# Side-chain chemistry of an antibody Fv against molybdopterin-guanine dinucleotide biosynthesis protein A

The site on molybdopterin-guanine dinucleotide biosynthesis protein A from Cyanobacteriota posed a problem of mixed chemistry. Its strands placed glutamates beside aliphatic and aromatic residues, while its helices and loops interspersed isoleucines with polar groups. An antibody Fv had to cover the nonpolar patches without stranding charges or hydrogen-bonding groups away from water.

Target sequence: MLKDIIEVTPLENYKLYLKFEDGQEGIVELNQIIEFTGVFEPLKNLDTFKQVKIHPEWGTIYWENGADLDPDVLYSIITNKPIPQYRQSAIFK

Starting Fv: VH: QVQLVQSGAEVKKPGASVKVSCKASGYTFTGYVMHWVRQAPGQGLEWMGYIIIEIDRPKYHQNFKDRVTMTRDTSISTAYMELSRLRSDDTAVYYCARSGIYRYIIKPMDYWGQGTTVTVSS VL: DIVMSQSPSSLSASVGDRVTITCKSSQSLLYIHLDENLLAWYQQKPGKSPKLLIYWASSLESGVPDRFSGSGSGTDFTLTISSLQPEDFATYYCQQNAKGVTFGQGTKLEIK

This is the structural model for those sequences.
Amino acid sequence: MLKDIIEVTPLENYKLYLKFEDGQEGIVELNQIIEFTGVFEPLKNLDTFKQVKIHPEWGTIYWENGADLDPDVLYSIITNKPIPQYRQSAIFK
Amino acid sequence: QVQLVQSGAEVKKPGASVKVSCKASGYTFTGYVMHWVRQAPGQGLEWMGYIIIEIDRPKYHQNFKDRVTMTRDTSISTAYMELSRLRSDDTAVYYCARSGIYRYIIKPMDYWGQGTTVTVSS
Amino acid sequence: DIVMSQSPSSLSASVGDRVTITCKSSQSLLYIHLDENLLAWYQQKPGKSPKLLIYWASSLESGVPDRFSGSGSGTDFTLTISSLQPEDFATYYCQQNAKGVTFGQGTKLEIK
């Protein structure tokens, strides 16, 4: 299950609106998904957080400092479907 | 204190449109979702859709998506629902209701407007 | 749509009675990432807007008397009023928001 993210919109309070290529959409709260450590620490700054981008080739979301999130985990959160067992995710670690 | 105040009752003929307003106060309007729910006389509650206020993004129930438009004006903290091509079975009380967002989900509707009666008759 | 079925459609009871209303969904309402069931209960009195009583199947909304309680998981849910008061005669609705929003058809609670 590889669904590309086609739209990301940053909202207040570390929230992201996401839309996937299959039409699934929802809001996730980043500070509930990750710890603000390592590559994610700069995202505490809301101006930096709002600079989220979609990778044109992989259909993932990322920040210029190298932080990214696994779209399968985000898809699971939005759709309430289990995360595929064969993929590791940083979101639950 | 949170308050949702809706526009007054409307009487319409079949084929017309109606636009109901819902003015919010007492909270940060853009931080919430606004639902629209209707209730025909003597009947239960029917969800029509919601709008994510911050980004002006509606989601409509399939039964209404061809006839309903949900919008908002953040400068006056007001949400709108417009229903077109009215028929007699659209006669109902129309409610706005807000919900917050907790982590990954839209919460239940914690505050409701007083309702707007729309009567569609020949 | 997830179909929500309430039972009974109406009932008569006396002040002081214990009342149980059930709600069944056509699909599980469990949100796996929070381990919460996305079901709410509302009370509506004639001529009034609905009032939220219970959220996430069992959590009591602020300001709601503790004689109201919710239970259940997955597809089967129950609202209980432990000792019925005169102000509790109303119509009660369950609501899911796991996939869109759907209300049950309502349960009218009348004085016997």

Residues were numbered sequentially along each chain, without an antibody numbering scheme, and Fv residues are labelled heavy or light. All structures and binding effects were computed, and none was tested by experiment. Each mutant was made from, and compared with, the current lead, initially the starting Fv.

## 1. Heavy E54D + light I32L

Heavy E54D + light I32L greatly reduced predicted binding. In CDR-H2, heavy E54 had lain against target L11 and hydrogen-bonded to the backbone of target E12, despite their like charges. In CDR-L1, light I32 had rested on target N80 and P82. The mutant could not be placed reliably and was dropped. Both mutations preserved chemical class, suggesting that reach or shape mattered at one or both positions.

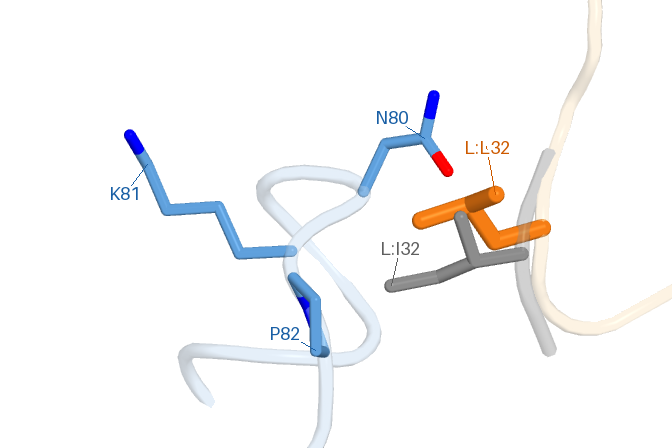
Light I32L near target N80, K81 and P82, with the old side chain in gray, the new one in orange and target residues in blue. Each close-up shows one of several predicted models, with close polar atoms joined by dashes; a bond that most other predictions lack is treated as absent in the text.

## 2. Heavy R103K + light H33Y

Heavy R103K + light H33Y was predicted to boost binding strongly, and became the current lead. Light H33 had touched target S76 and I77, hydrogen-bonding to S76. Tyrosine still touched both but extended to target K81 and I83, bonding to their backbones instead. In CDR-H3, heavy K103 stayed against target Q32 but lost the hydrogen bonds to target E29 and Q32, while heavy Y104 gained contact with target V28 and E29. The longer reach of light Y33 offered a plausible explanation, although neither mutation was tested alone.

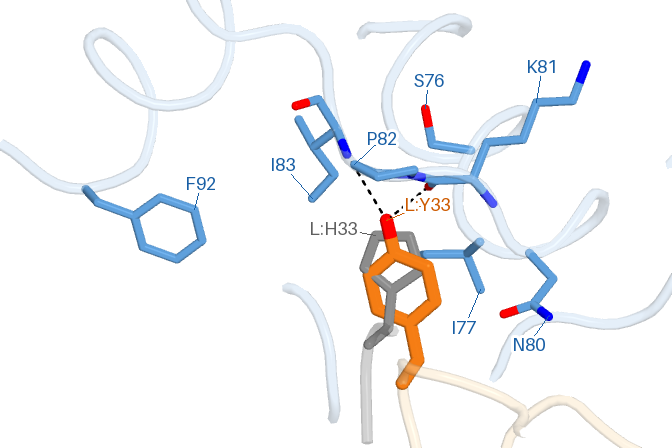
Light H33Y with target S76, I77, K81 and I83.

## 3. Heavy K103E + heavy K107L

Predicted affinity decreased sharply with heavy K103E + heavy K107L. Heavy K103 had leaned on target Q32, whereas heavy K107 had no persistent partner. No dependable complex emerged. A carboxylate at heavy position 103 may have been repelled by nearby target E29, although an effect of heavy K107L on the loop was also possible.

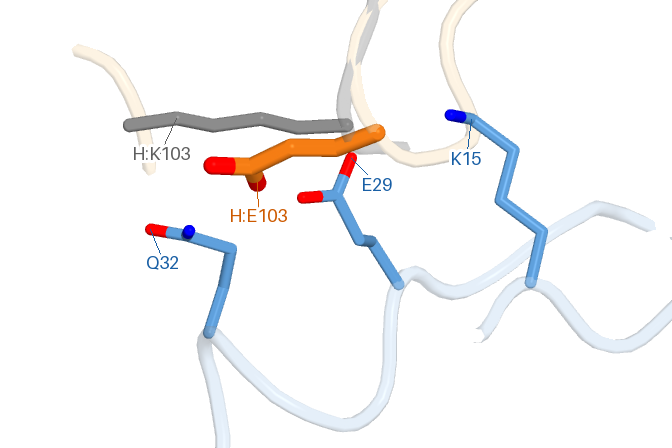
Heavy K103E, overlaid on the earlier design's pose, with target K15, E29 and Q32.

## 4. Heavy E54M + light Y33A

The heavy E54M + light Y33A mutant was expected to be a much weaker binder. Methionine lacked the carboxylate suited to the target E12 backbone, and alanine removed the ring that had stretched from target S76 to I83. The new contacts were uncertain, and either loss could have been responsible.

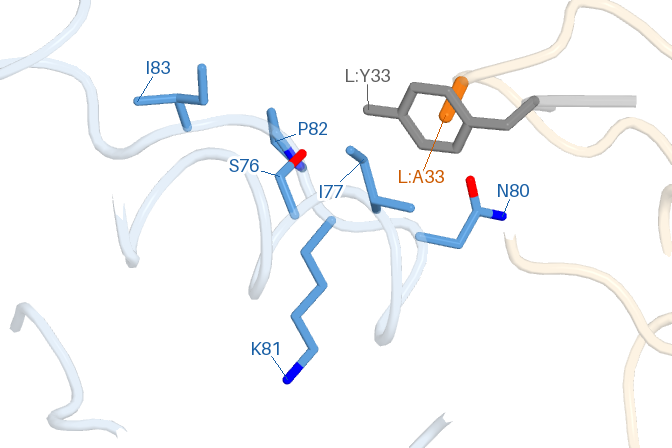
Light Y33A with target S76, I77, K81 and I83.

## 5. Heavy E54N + light Y31W

Heavy E54N + light Y31W was predicted to diminish binding severely. Light Y31 had hydrogen-bonded to the target I77 backbone and lain against target N80. Tryptophan was bulkier and lacked the hydroxyl, while the shorter heavy N54 may not have reached the target E12 backbone. Without a reliable binding geometry, both explanations remained inferences.

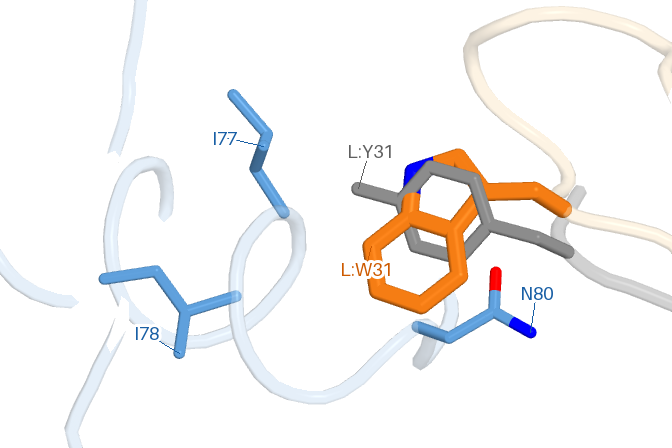
Light Y31W with target I77, I78 and N80.

## 6. Heavy E54Y + heavy I101W

With heavy E54Y + heavy I101W, predicted binding was greatly reduced. Heavy I101 had fitted against target K15 and I27, and heavy E54 against target L11. Large rings may have crowded this strand surface, but the mutant's placement was too uncertain to show it.

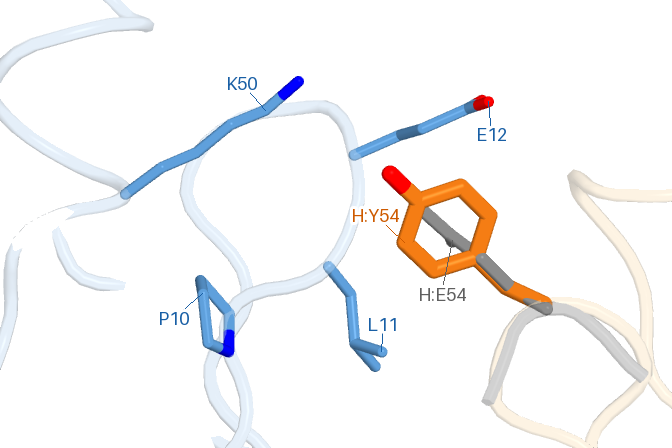
Heavy E54Y with target P10, L11, E12 and K50.

## 7. Heavy E54R + light Y33V

Heavy E54R + light Y33V caused a large decrease in predicted affinity. Arginine might have seemed a natural partner for target E12, yet no credible complex formed. Its side chain could not accept a backbone hydrogen bond as glutamate could, and light V33 offered neither the length nor the hydroxyl that had engaged target K81 and I83.

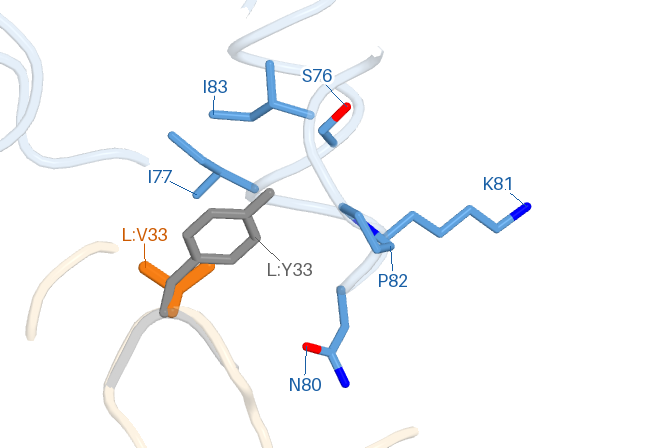
Light Y33V, overlaid on the earlier design's pose, with target S76, I77, K81 and I83.

## 8. Heavy K103R + light L30K

Heavy K103R + light L30K was expected to bind far more weakly, and was discarded. Heavy R103 recovered hydrogen bonds to target E29 and Q32, and light K30 kept the leucine's backbone bond to target N80. However, light Y33 lost its hold on target K81 and bonded to target S76. That shift may have been costly, but the contacts did not fully explain so large a decline.

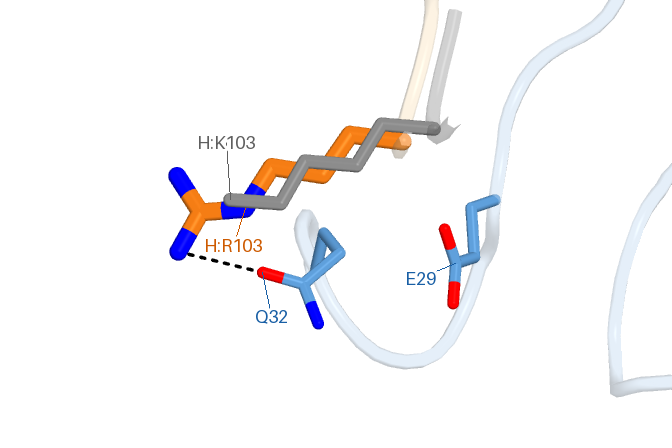
Heavy K103R with target E29 and Q32.

## 9. Heavy K103R + heavy Y104F

Predicted binding was essentially unchanged by heavy K103R + heavy Y104F, so the current lead stood. Arginine added a hydrogen bond to target Q32. Phenylalanine lost contact with target E29 but remained against target V28, Q32, I33 and I77, suggesting that the hydroxyl was dispensable. The tolerance of arginine here cast suspicion on light L30K in the preceding mutant, unless heavy Y104F had offset a penalty.

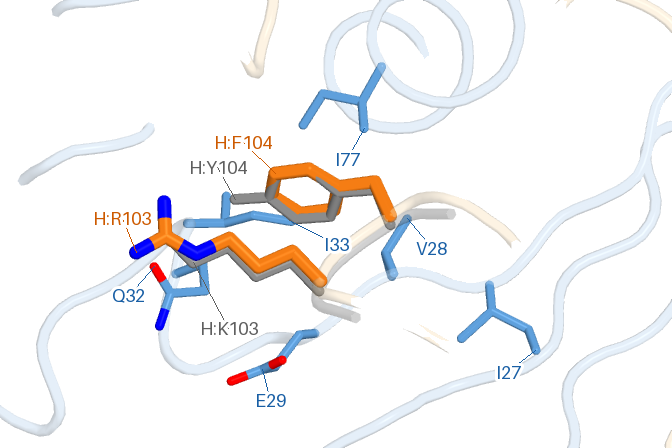
Heavy K103R + heavy Y104F with target V28, E29, Q32, I33 and I77.

## 10. Heavy R57K + light Y33N

Predicted affinity fell steeply for heavy R57K + light Y33N. Heavy R57 had formed a salt bridge with target E7 and lain against target Y17. Lysine kept the charge without the flat guanidinium group, and light N33 was probably too short to replace tyrosine at target K81 and I83. The resulting interface could not be defined.

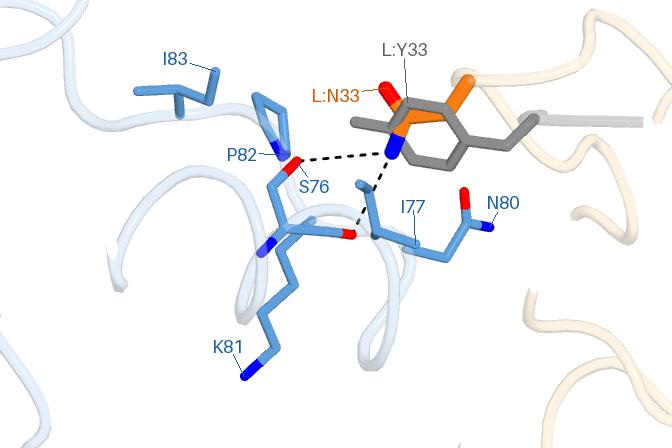
Light Y33N with target S76, I77, K81 and I83.

## 11. Heavy E54M + heavy K103N

Heavy E54M + heavy K103N greatly diminished predicted binding. Methionine presumably forfeited the bond to the target E12 backbone, while asparagine had less aliphatic chain than lysine to lay against target Q32. No trustworthy arrangement was found, even with light Y33 retained.

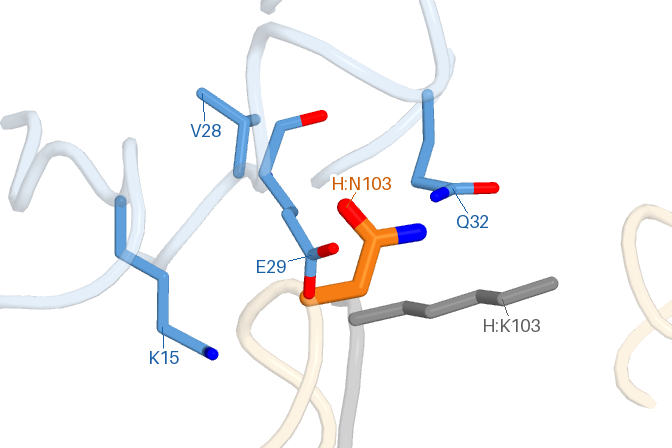
Heavy K103N, overlaid on the earlier design's pose, with target K15, V28, E29 and Q32.

## 12. Heavy I52R + heavy K103W

Heavy I52R + heavy K103W was expected to give a much weaker binder. Heavy I52 had covered target Y17 and I27, a largely nonpolar patch where burying a charge was likely to be costly. Heavy W103 may also have been too bulky beside target Q32. The mutant's own contacts remained unresolved.

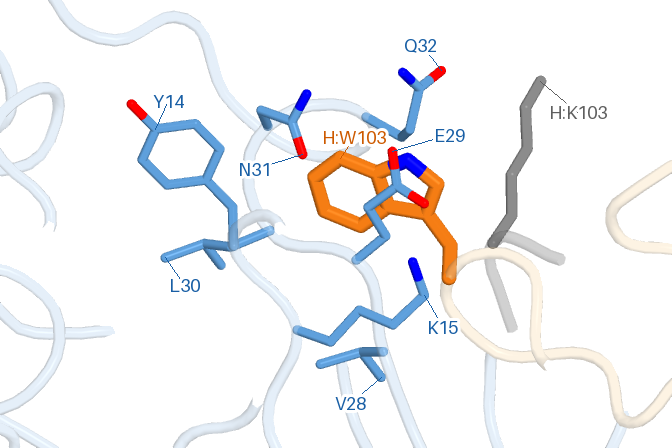
Heavy K103W, overlaid on the earlier design's pose, with target K15, E29, N31 and Q32.

## 13. Heavy Y104F + light A98L

Heavy Y104F + light A98L improved predicted binding, and both mutations joined the current lead. Heavy F104 again gave up target E29 while keeping target V28, Q32, I33 and I77. In CDR-L3, light A98 had made no lasting contact, whereas leucine reached target N80. The larger aliphatic group may have helped, but its contribution was not isolated.

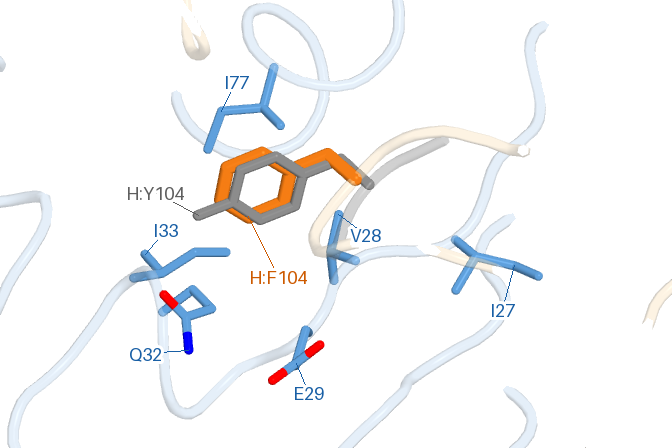
Heavy Y104F with target V28, E29, Q32, I33 and I77.

## 14. Heavy S99A + heavy K107E

Predicted affinity increased with heavy S99A + heavy K107E, which became the current lead. Neither CDR-H3 position touched the target consistently before or after mutation, so direct contacts did not explain the gain. An effect on loop conformation or internal charge balance was conceivable.

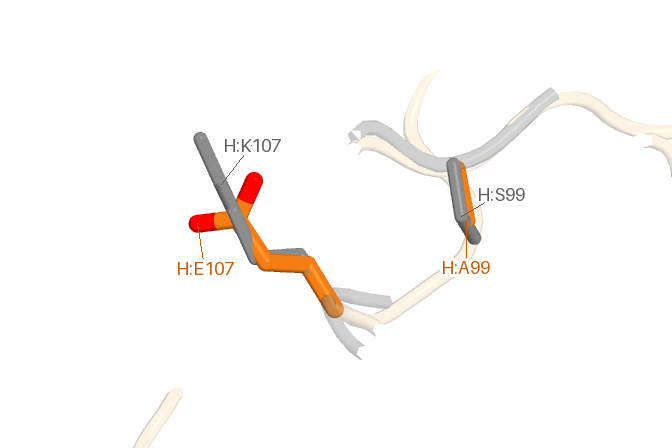
Heavy S99A + heavy K107E, with no target residue near enough to be drawn.

## 15. Light Y33N + light L34F

Light Y33N + light L34F sharply reduced predicted binding and was not kept. Light Y33 had by then added target F92 to its contacts, whereas light L34 had only grazed target F92 and K93. The mutant had no well-defined binding mode. Loss of the tyrosine seemed the likelier cause, given the earlier replacements there, although crowding by light F34 could not be excluded.

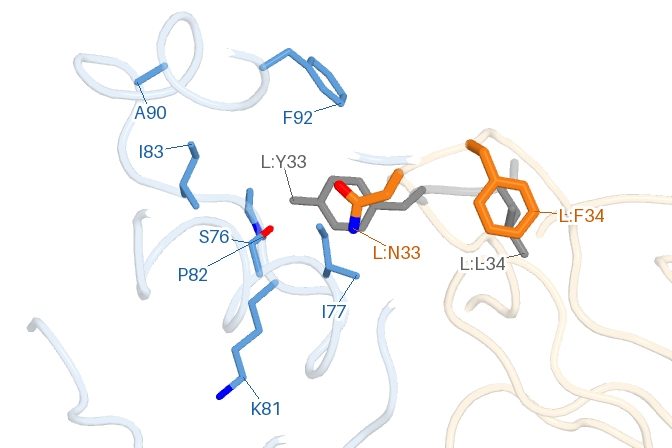
Light Y33N + light L34F with target S76, I77, K81, I83 and F92.

## The final design and the target's preferences

Mutant 14 was the best design overall and was expected to be a far stronger binder than the starting Fv. It carried heavy S99A + R103K + Y104F + K107E and light H33Y + A98L, and its interface was modelled with confidence.

Final Fv: VH: QVQLVQSGAEVKKPGASVKVSCKASGYTFTGYVMHWVRQAPGQGLEWMGYIIIEIDRPKYHQNFKDRVTMTRDTSISTAYMELSRLRSDDTAVYYCARAGIYKFIIEPMDYWGQGTTVTVSS VL: DIVMSQSPSSLSASVGDRVTITCKSSQSLLYIYLDENLLAWYQQKPGKSPKLLIYWASSLESGVPDRFSGSGSGTDFTLTISSLQPEDFATYYCQQNLKGVTFGQGTKLEIK

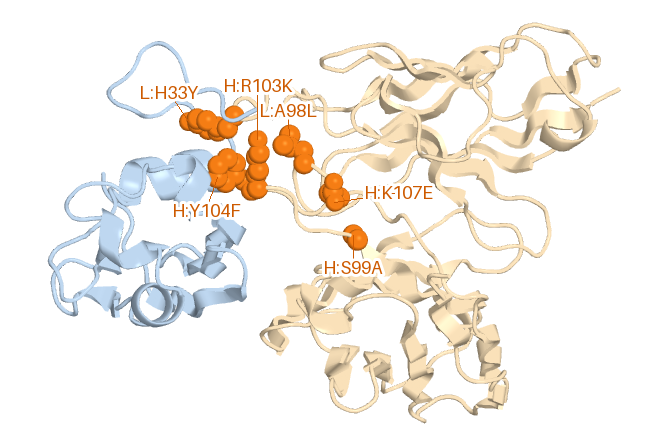
The final complex, with the target in pale blue, the Fv in pale orange and side chains that differ from the start as orange spheres.

On the target strands, the predictions favored aliphatic heavy I52, I55 and I101 over target L11, Y17 and I27. Around them, heavy R57 and K59 formed salt bridges with target E7 and E25, respectively, and heavy E54 bonded to the target E12 backbone. Near target Q32, heavy position 103 suited a long basic side chain, with lysine retained, and heavy position 104 carried an aromatic ring that needed no hydroxyl.

In the light chain, the predictions favored Y33, whose ring and hydroxyl could combine nonpolar contact with bonds to the target K81 and I83 backbones. Light L30, Y31 and I32 surrounded target N80, and light E36 paired with target K93. Light L98, heavy A99 and heavy E107 accompanied predicted gains without being steady contacts in the final model.

The predictions argued against replacing heavy E54, despite the neighbouring like charge, and against shrinking light Y33. Mutants with acidic, short or aromatic residues at heavy position 103, or with added charge or bulk at heavy I52 or I101, also fared poorly. Because all mutations came in pairs, these cautions were best supported at heavy E54 and light Y33, where varied replacements consistently accompanied large predicted losses.